Target: a GNAT family acetyltransferase from Pseudomonadota (the sequence may be one domain of it): MQTIVEIEASHVPEVVALWEEAGLAHPWNDSERDIRLALSHPTNVIFGAREDDGTLVGTIMTGFDGHRGWIYSLAVADSQRGKGTGKRLVQSAETWLAGQGAPVVRLLVQGSNAKAAGFYEACGYERGDFIAFGKKLDSGA

Starting nanobody, the first baseline (both chains are numbered sequentially as shown): DVQLVESGGGLVQPGGSLRLSCAASESNYLRGVVAWYRQGPGEQRELVAVINRQDSTLYADSVKGRFTISRDNAKNMVYLLMSNLRPEDTAVYYCNRVGSGPWGQGTQVTVSS

Folding the sequences together gives this model.
């Protein structure tokens, strides 16, 4: 039996380790910084799935920017193949975002990642036709 | 079924050191992302140190600078060197791959004068 819980700052090393196991971490320091920054803002939350023995087996990072809901990352341990853990985490994020007043939730998937795209389509998400632009913010130093 | 054996625990005075060892019944089990966890009386198991496939490491704030996780792939062992031990480090210590069960019996570390 799995319990969905909210991740707190004391859990950060455990979440980073799970992201590495799931193939999401690039590099370690960037993941830790991103997680701690998200936890420091009330507009973001990270949910975790724990087994009865306390093992963290999945996380989802989500936020509401005042206009749209977002899923920023989803990590599920290989041990969870076929158990529906990813879908339960997505549903938890959707419930939280709906409670925040978000009218829609969006996410970005690497264009080459057909597995992730298929997963979200099976969850009822529609593939968009957008081009993402980014710029690294820098102090100019 | 993978079996995990933790060893090297014991009774130690505050400020002391211990080295814990972790072995698994499968020779490649500990080559992935591996962590040490601890569980105090009445507490949930918490991660204290992790080592990834490239041997990069991360530590819980409560142990940073005092604990060192390492791996010897030739011996199929993972270690936790604990230095400057404090009473709050008293716990049963476990190792495992991240996101996996089953669990070993653990090794008791007791820090007391």
């Amino acid at each position: 039996m799995q319990t969905i819980v909210e991740i707190e700052a004391s859990h950060v090393p455990e979440v980073v380790a799970l992201w590495e196991e799931a193939g999401l971490a690039h590099p370690w320091n960037d993941s830790e910084r991103d997680i701690r920054l998200a936890l420091s803002h009330p507009t973001n939350v990270i949910f975790g799935a724990r087994e009865d023995d306390g093992t963290l087996v999945g996380t989802i990072m989500t936020g509401f920017d005042g206009h749209r809901g977002w899923i920023y990352s989803l990590a599920v341990a290989d041990s969870q193949r076929g158990k529906g853990t990813g879908k339960r985490l997505v549903q938890s994020a959707e419930t939280w975002l709906a409670g925040q007043g978000a009218p829609v939730v969006r996410l970005l998937v690497q264009g080459s990642n057909a597995k992730a795209a298929g997963f979200y389509e099976a969850c009822g998400y529609e593939r968009g036709d957008f081009i993402a632009f980014g710029k690294k913010l820098d102090s100019g130093a | 079924d993978v079996q995990l054996v933790e060893s090297g625990g014991g009774l130690v005075q505050p400020g002391g050191s211990l080295r814990l060892s972790c072995a698994a019944s499968e020779s490649n089990y500990l080559r992935g992302v591996v962590a040490w966890y601890r569980q105090g009386p009445g507490e949930q198991r918490e991660l204290v140190a992790v080592i990834n496939r490239q041997d990069s490491t991360l530590y819980a704030d409560s142990v940073k600078g005092r604990f060192t996780i390492s791996r010897d792939n030739a011996k199929n062992m993972v270690y936790l060197l604990m230095s400057n031990l404090r009473p709050e480090d008293t716990a049963v210590y476990y190792c495992n791959r991240v996101g996996s069960g089953p669990w070993g019996q653990g090794t008791q570390v007791t820090v007391s004068s």

Structures and binding outcomes here are all computed, not measured, and any of them may be mistaken.

## p.Ser100Ala

This mutation in CDR3 left the predicted ranking about where it was, so the starting design remained the baseline. Ser100 had only grazed the target's Thr55, and Ala100 did the same. Elsewhere, the side chain of the binder's Arg45 lost its hydrogen bond to the backbone of target Asp53. A hydroxyl with no partner on the target probably had little to contribute, which would fit the flat result.

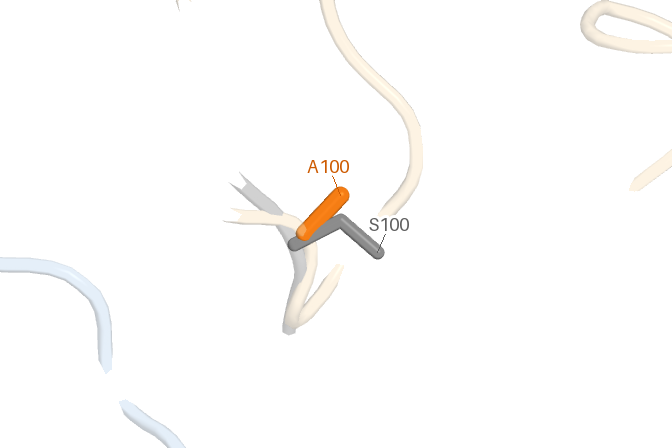
Close-up of p.Ser100Ala, with the old side chain in gray and the new one in orange; target residues are drawn in blue in these views, but none is close enough to appear here. Throughout, dashed lines are the polar contacts of just the one model drawn; the text counts only contacts that most of the models share.

## p.Gly99Ala

With this CDR3 mutation the variant was predicted to rank better than the baseline, and it became the new baseline. The backbone of residue 99 kept its hydrogen bond to the target's Ser79, while the added methyl group lay against Val57, a strand residue. In CDR2, Asn52 gained a hydrogen bond and Arg53 a salt bridge, both with target Glu20; Arg45 again lost its bond to Asp53. A small apolar group beside an apolar valine is a likely contributor to the gain.

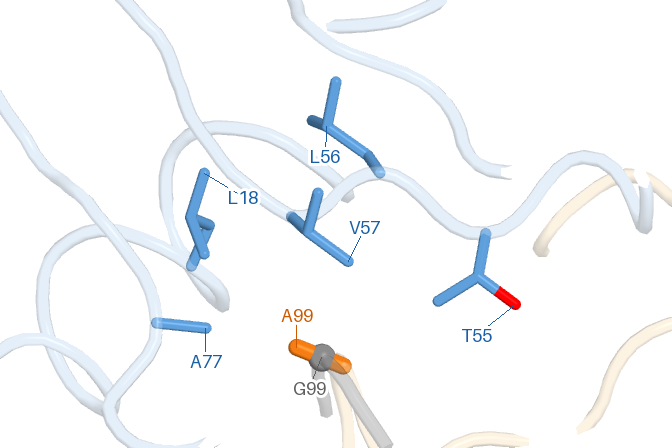
Close-up of p.Gly99Ala with target residues Leu18, Thr55, Leu56, Val57 and Ala77.

## p.Val33Ala

Trimming this CDR1 residue made no clear difference to the predicted ranking, and the baseline, carrying Ala99, stayed. Val33 had packed against the target's Ala17 and Glu20; the shorter Ala33 only brushed Glu21. The model also lost the Arg53 salt bridge with Glu20 and both contacts of Ala99. The contacts do not explain why the ranking held despite those losses.

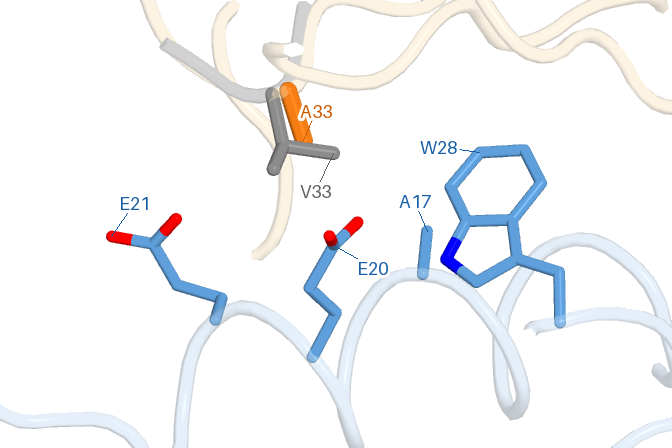
Close-up of p.Val33Ala with target residues Ala17, Glu20, Glu21 and Trp28.

## p.Gln54Pro

The modelled interface deteriorated badly with this CDR2 mutation, and the baseline was kept. Gln54 had made only marginal contact with target Glu20, so lost contact at this position hardly accounts for the size of the drop. With Pro54, the model could no longer place the binder reliably. Proline is rigid, and it may have disturbed the shape of the loop.

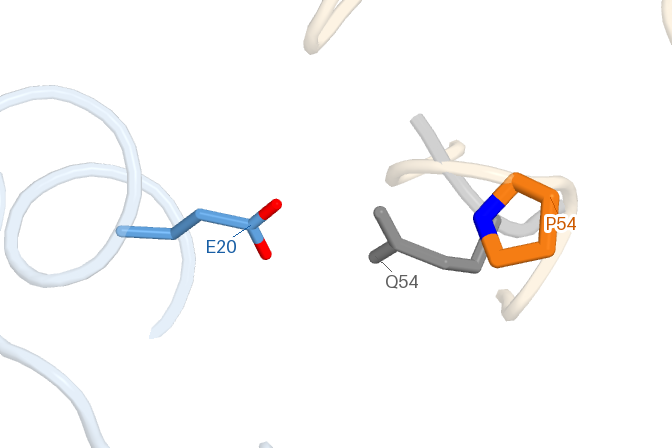
Close-up of p.Gln54Pro, laid onto the baseline's pose, with target residue Glu20.

## p.Ser56Thr + p.Tyr59Asp

Together, these two CDR2 mutations ranked level with the baseline in the predictions, and neither was carried forward. Ser56 had grazed the target's Trp28, whereas Thr56 packed against it. Residue 59 touched Pro13 lightly both as tyrosine and as aspartate. The binder's Asp61 also formed a salt bridge with target Arg36. These extra contacts brought no predicted gain, and the pair cannot show whether one mutation offset the other.

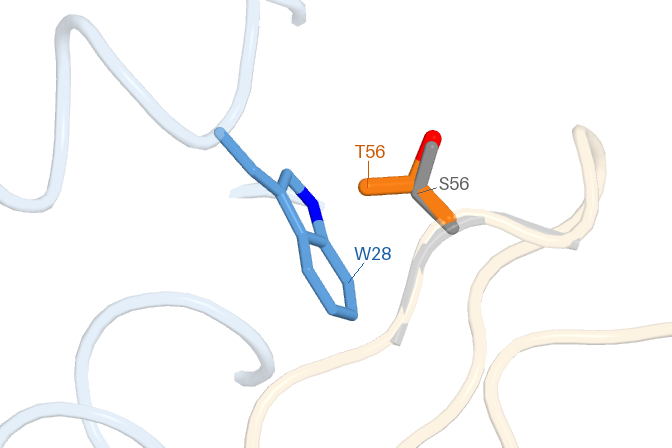
Close-up of p.Ser56Thr with target residue Trp28.

## p.Val33Phe + p.Gln54Arg

This pair, one mutation in CDR1 and one in CDR2, was predicted to rank far worse, so the baseline did not change. Val33 had lain against Ala17 and Glu20 of the target, and Gln54 had skimmed Glu20. Neither replacement could be modelled in a dependable position. Phenylalanine is much bulkier than valine and may have been too large for the space, but the variant does not separate its effect from that of Arg54.

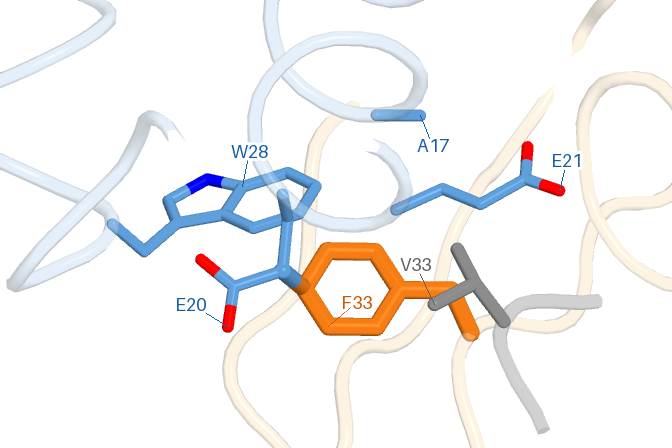
Close-up of p.Val33Phe with target residues Ala17, Glu20, Glu21 and Trp28.

## p.Gly101Asn

Ranking was predicted to be much the same after this CDR3 mutation, and the baseline stood. Gly101 had come just within reach of the target's Asp53; Asn101 held no lasting contact. Around it, the binder's Arg45 gained a salt bridge with Asp53 while Trp103 lost its hydrogen bond to that residue. One polar contact replacing another at Asp53 may be why the ranking barely moved.

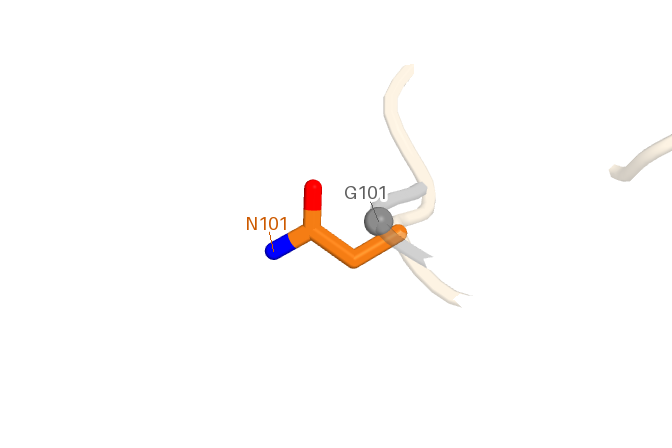
Close-up of p.Gly101Asn; no target residue is close enough to be drawn.

## p.Asn52Tyr + p.Tyr59Thr

The two CDR2 mutations produced a much worse predicted ranking, and the baseline was retained. Asn52 had hydrogen-bonded to target Glu20 and packed against Glu20 and Trp28, while Tyr59 had made slight contact with Pro13. The model gave no trustworthy placement for the variant. Tyrosine's bulk at position 52 is a plausible cause, though the change at 59 came with it.

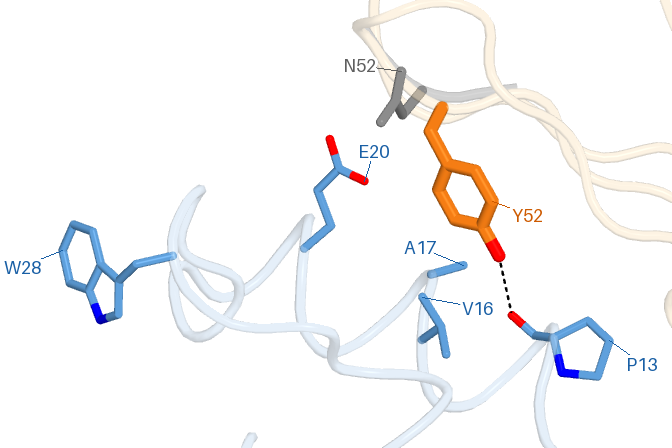
Close-up of p.Asn52Tyr with target residues Pro13, Val16, Ala17, Glu20 and Trp28.

## p.Leu58Val

Shortening this CDR2 side chain caused a large predicted loss, and the baseline remained in place. Leu58 had packed against the target's Pro13, Val16 and Trp28, three apolar residues. Val58 is just as apolar but smaller, and the variant could not be positioned with any confidence. The likely inference is that valine filled this apolar site too poorly.

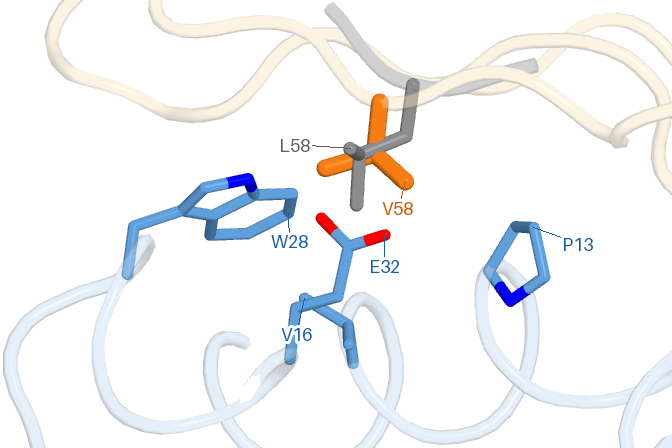
Close-up of p.Leu58Val with target residues Pro13, Val16, Trp28 and Glu32.

## p.Ala99Ser

Nothing much changed in the predicted ranking with this CDR3 mutation, and Ala99 stayed in the baseline. Ala99 had touched Val57 and hydrogen-bonded through its backbone to Ser79. Ser99 gave up both, and its side chain bonded instead to the backbone of target Leu56. Val33 also packed against Glu21, and Asp61 paired with Arg36. The new polar contact may have made up for the lost apolar one.

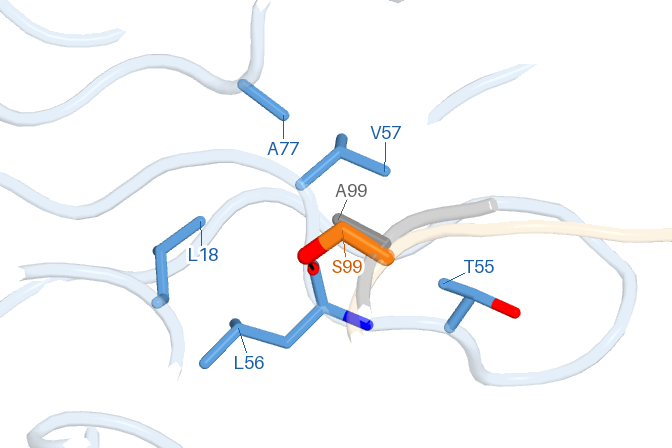
Close-up of p.Ala99Ser with target residues Leu18, Thr55, Leu56, Val57 and Ala77.

## p.Arg53Lys + p.Ala99Gly

This combination of a CDR2 and a CDR3 mutation was predicted to rank worse, leaving the baseline as it was. Arg53 had formed salt bridges with target Glu20 and Glu21; Lys53 kept its positive charge but made only faint contact with Glu20. Gly99 preserved the backbone hydrogen bond to Ser79 and lost the contact with Val57. Removing that methyl group may have contributed, in line with the earlier gain from adding it, but the two mutations were not tested apart.

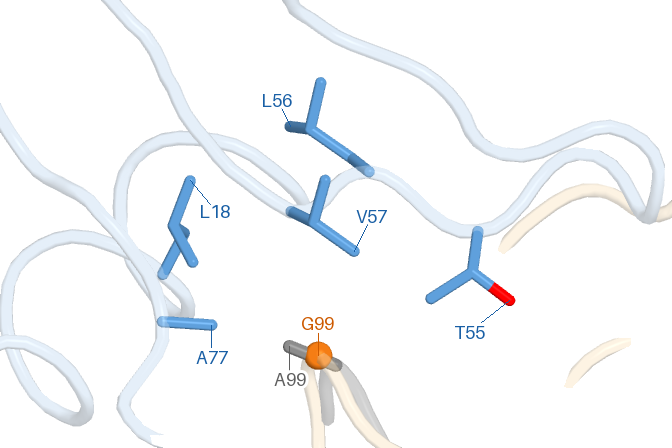
Close-up of p.Ala99Gly with target residues Leu18, Thr55, Leu56, Val57 and Ala77.

## p.Ser56Phe + p.Leu58Val

Predicted ranking fell sharply with these two CDR2 mutations, and the baseline carried on unchanged. Ser56 had touched Trp28 lightly, and Leu58 had covered Pro13, Val16 and Trp28. The model could not settle on a position for either replacement. Since p.Leu58Val alone had already brought a large loss, it could account for this one; the effect of Phe56 stays unknown.

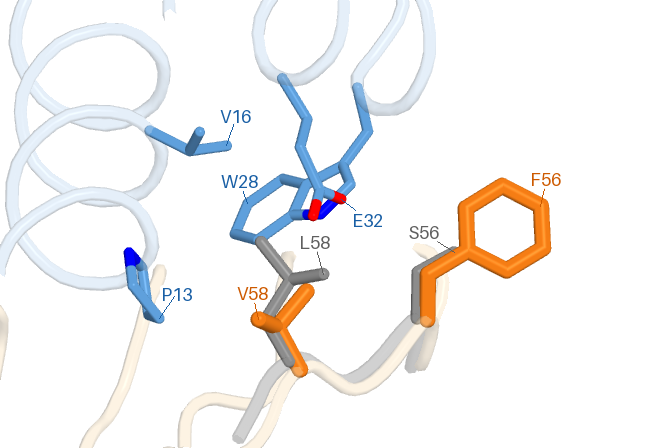
Close-up of p.Ser56Phe and p.Leu58Val with target residues Pro13, Val16, Trp28 and Glu32.

## p.Asn52Trp

A far worse predicted ranking followed this CDR2 mutation, and Asn52 was kept in the baseline. Asn52 had bonded to Glu20 and lain against Glu20 and Trp28 of the target. With Trp52 no reliable pose emerged. Tryptophan is far larger than asparagine, so crowding is the likeliest reason, and the same could apply to the earlier tyrosine.

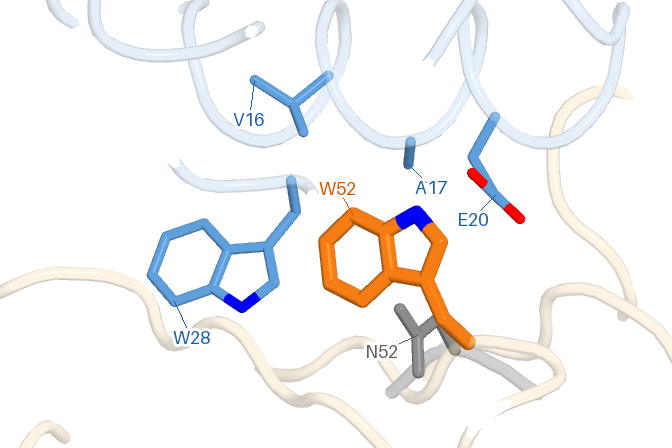
Close-up of p.Asn52Trp with target residues Val16, Ala17, Glu20 and Trp28.

## p.Leu58Gln

The variant was predicted to rank worse than the baseline, which therefore kept Leu58 in CDR2. Gln58 still packed against the target's Pro13 and Trp28 and gained a hydrogen bond to Glu32, but it lost contact with Val16. A polar side chain in a largely apolar site probably cost more than the new hydrogen bond returned.

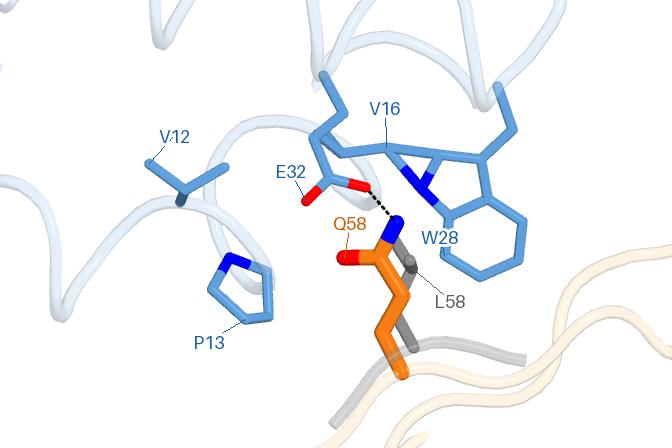
Close-up of p.Leu58Gln with target residues Val12, Pro13, Val16, Trp28 and Glu32.

## p.Asn52Glu

Placing a glutamate here in CDR2 led to a large predicted deterioration, and the baseline was unaltered. Asn52 had hydrogen-bonded to target Glu20 and packed against it and Trp28. Glu52 brought a negative charge to a spot beside the negative Glu20, and the model lost any dependable pose. Repulsion between like charges is the simplest explanation.

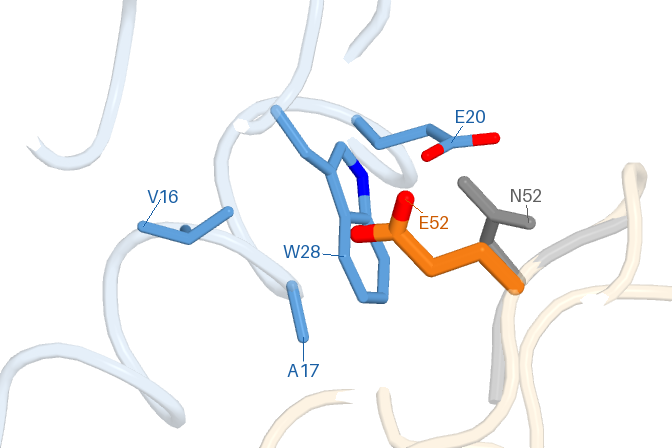
Close-up of p.Asn52Glu, laid onto the baseline's pose, with target residues Val16, Ala17, Glu20 and Trp28.

## p.Val98Tyr

This CDR3 mutation ranked worse in the predictions, and Val98 stayed in the baseline. Val98 had packed against the target's Ala17. Tyr98 touched both Ala17 and Leu18, and its side chain bonded to the backbone of Leu56, but neighboring Ala99 lost its contact with Val57. The contact count at position 98 does not explain the drop; tyrosine's bulk may have pushed its neighbor out of place.

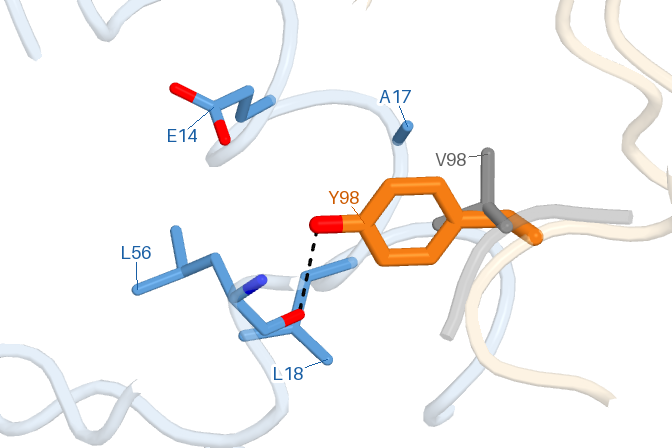
Close-up of p.Val98Tyr with target residues Glu14, Ala17, Leu18 and Leu56.

## p.Asn52Leu

The modelled interface improved with this CDR2 mutation, and the variant, now carrying Leu52 and Ala99, became the baseline. Leu52 packed against target Glu20 but gave up asparagine's hydrogen bond to it. Val33 gained contact with Glu21, and Arg45 a salt bridge with Asp53. Against that, Val50 and Leu58 lost their contacts with Trp28, and Arg53 its salt bridge with Glu20. The contacts point both ways, so they explain the gain only partly; a mid-sized, uncharged, apolar side chain may simply suit this spot.

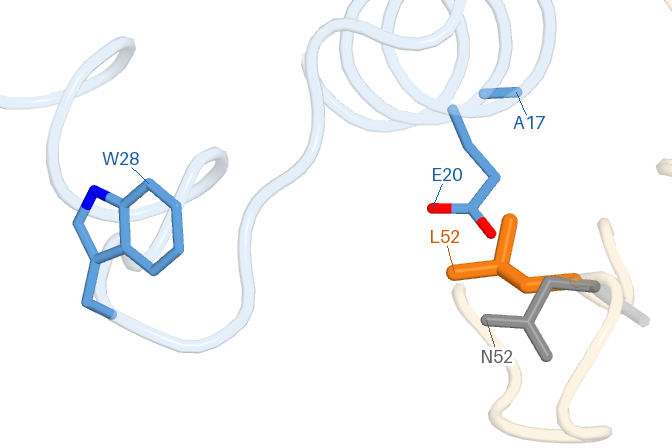
Close-up of p.Asn52Leu with target residues Ala17, Glu20 and Trp28.

## p.Arg53Met + p.Val98Pro

Combined, these CDR2 and CDR3 mutations were predicted to rank better, and both entered the baseline. Arg53 had used its side chain to bond to the backbone of target Glu20 and to pair with Glu21. Met53 instead packed against Glu20 and bonded to it through its own backbone. Pro98 kept Val98's contact with Ala17 and added Glu21. Leu52 also reached Val16, and the binder's Arg97 packed against Glu21, though Val33 no longer did. The added apolar contact may have helped, but the pair does not show which mutation mattered more.

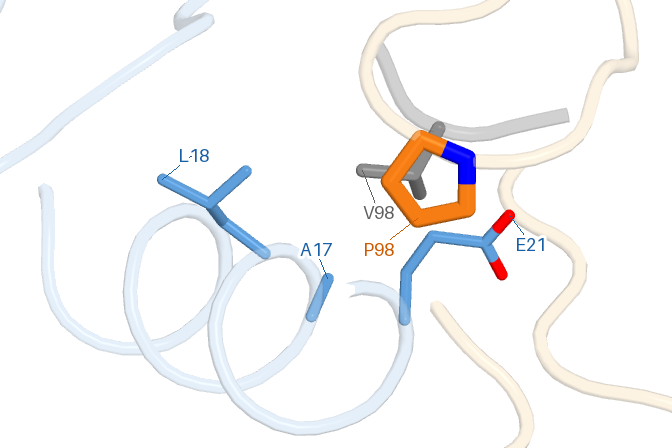
Close-up of p.Val98Pro with target residues Ala17, Leu18 and Glu21.

## Final design

The last baseline was the best overall, and was predicted to rank far better than the start. It carried p.Asn52Leu, p.Arg53Met, p.Val98Pro and p.Gly99Ala, and its interface was modelled with confidence.

Final sequence: DVQLVESGGGLVQPGGSLRLSCAASESNYLRGVVAWYRQGPGEQRELVAVILMQDSTLYADSVKGRFTISRDNAKNMVYLLMSNLRPEDTAVYYCNRPASGPWGQGTQVTVSS

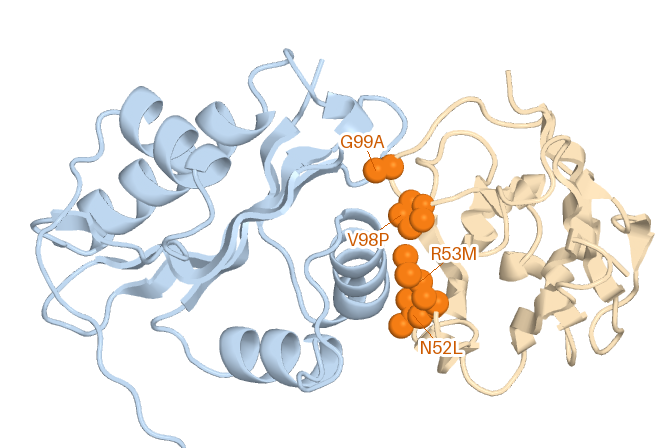
The whole final complex, with the target in pale blue, the binder in pale orange and the side chains that differ from the start as orange spheres.

## What this target wants from a binder

The predictions favored an apolar center set against the target helix that contains Pro13, Val16, Ala17, Glu20 and Glu21. Position 58 was the most demanding: leucine was preferred, valine was far worse and glutamine worse. Position 52 favored leucine over asparagine, while tryptophan and glutamate were very poor, as was tyrosine in a pair. Large aromatics and negative charge beside Glu20 are therefore best avoided there.

In CDR3, position 99 favored a small side chain beside Val57. Alanine beat glycine, and serine matched alanine. Position 98 did well as proline and poorly as tyrosine, although proline was tested only alongside Met53. Methionine at 53 is promising with the same caveat, and the weak result for lysine there was tied to the loss of Ala99.

Polar contacts worked around the edges. In the final model, Arg97 paired with target Glu21, and Gln44 and Arg45 held the loop around Asp52 and Asp53. These binder residues were never mutated, so their importance is inferred from contacts alone. Lys64 sat near the target's Arg36, an unfavorable pairing of like charges that remains untested.

Other positions looked more forgiving. Alanine was tolerated at 33 and 100, and asparagine at 101. Proline at 54 is best avoided, and the poor result for Phe33 with Arg54 argues for caution with both.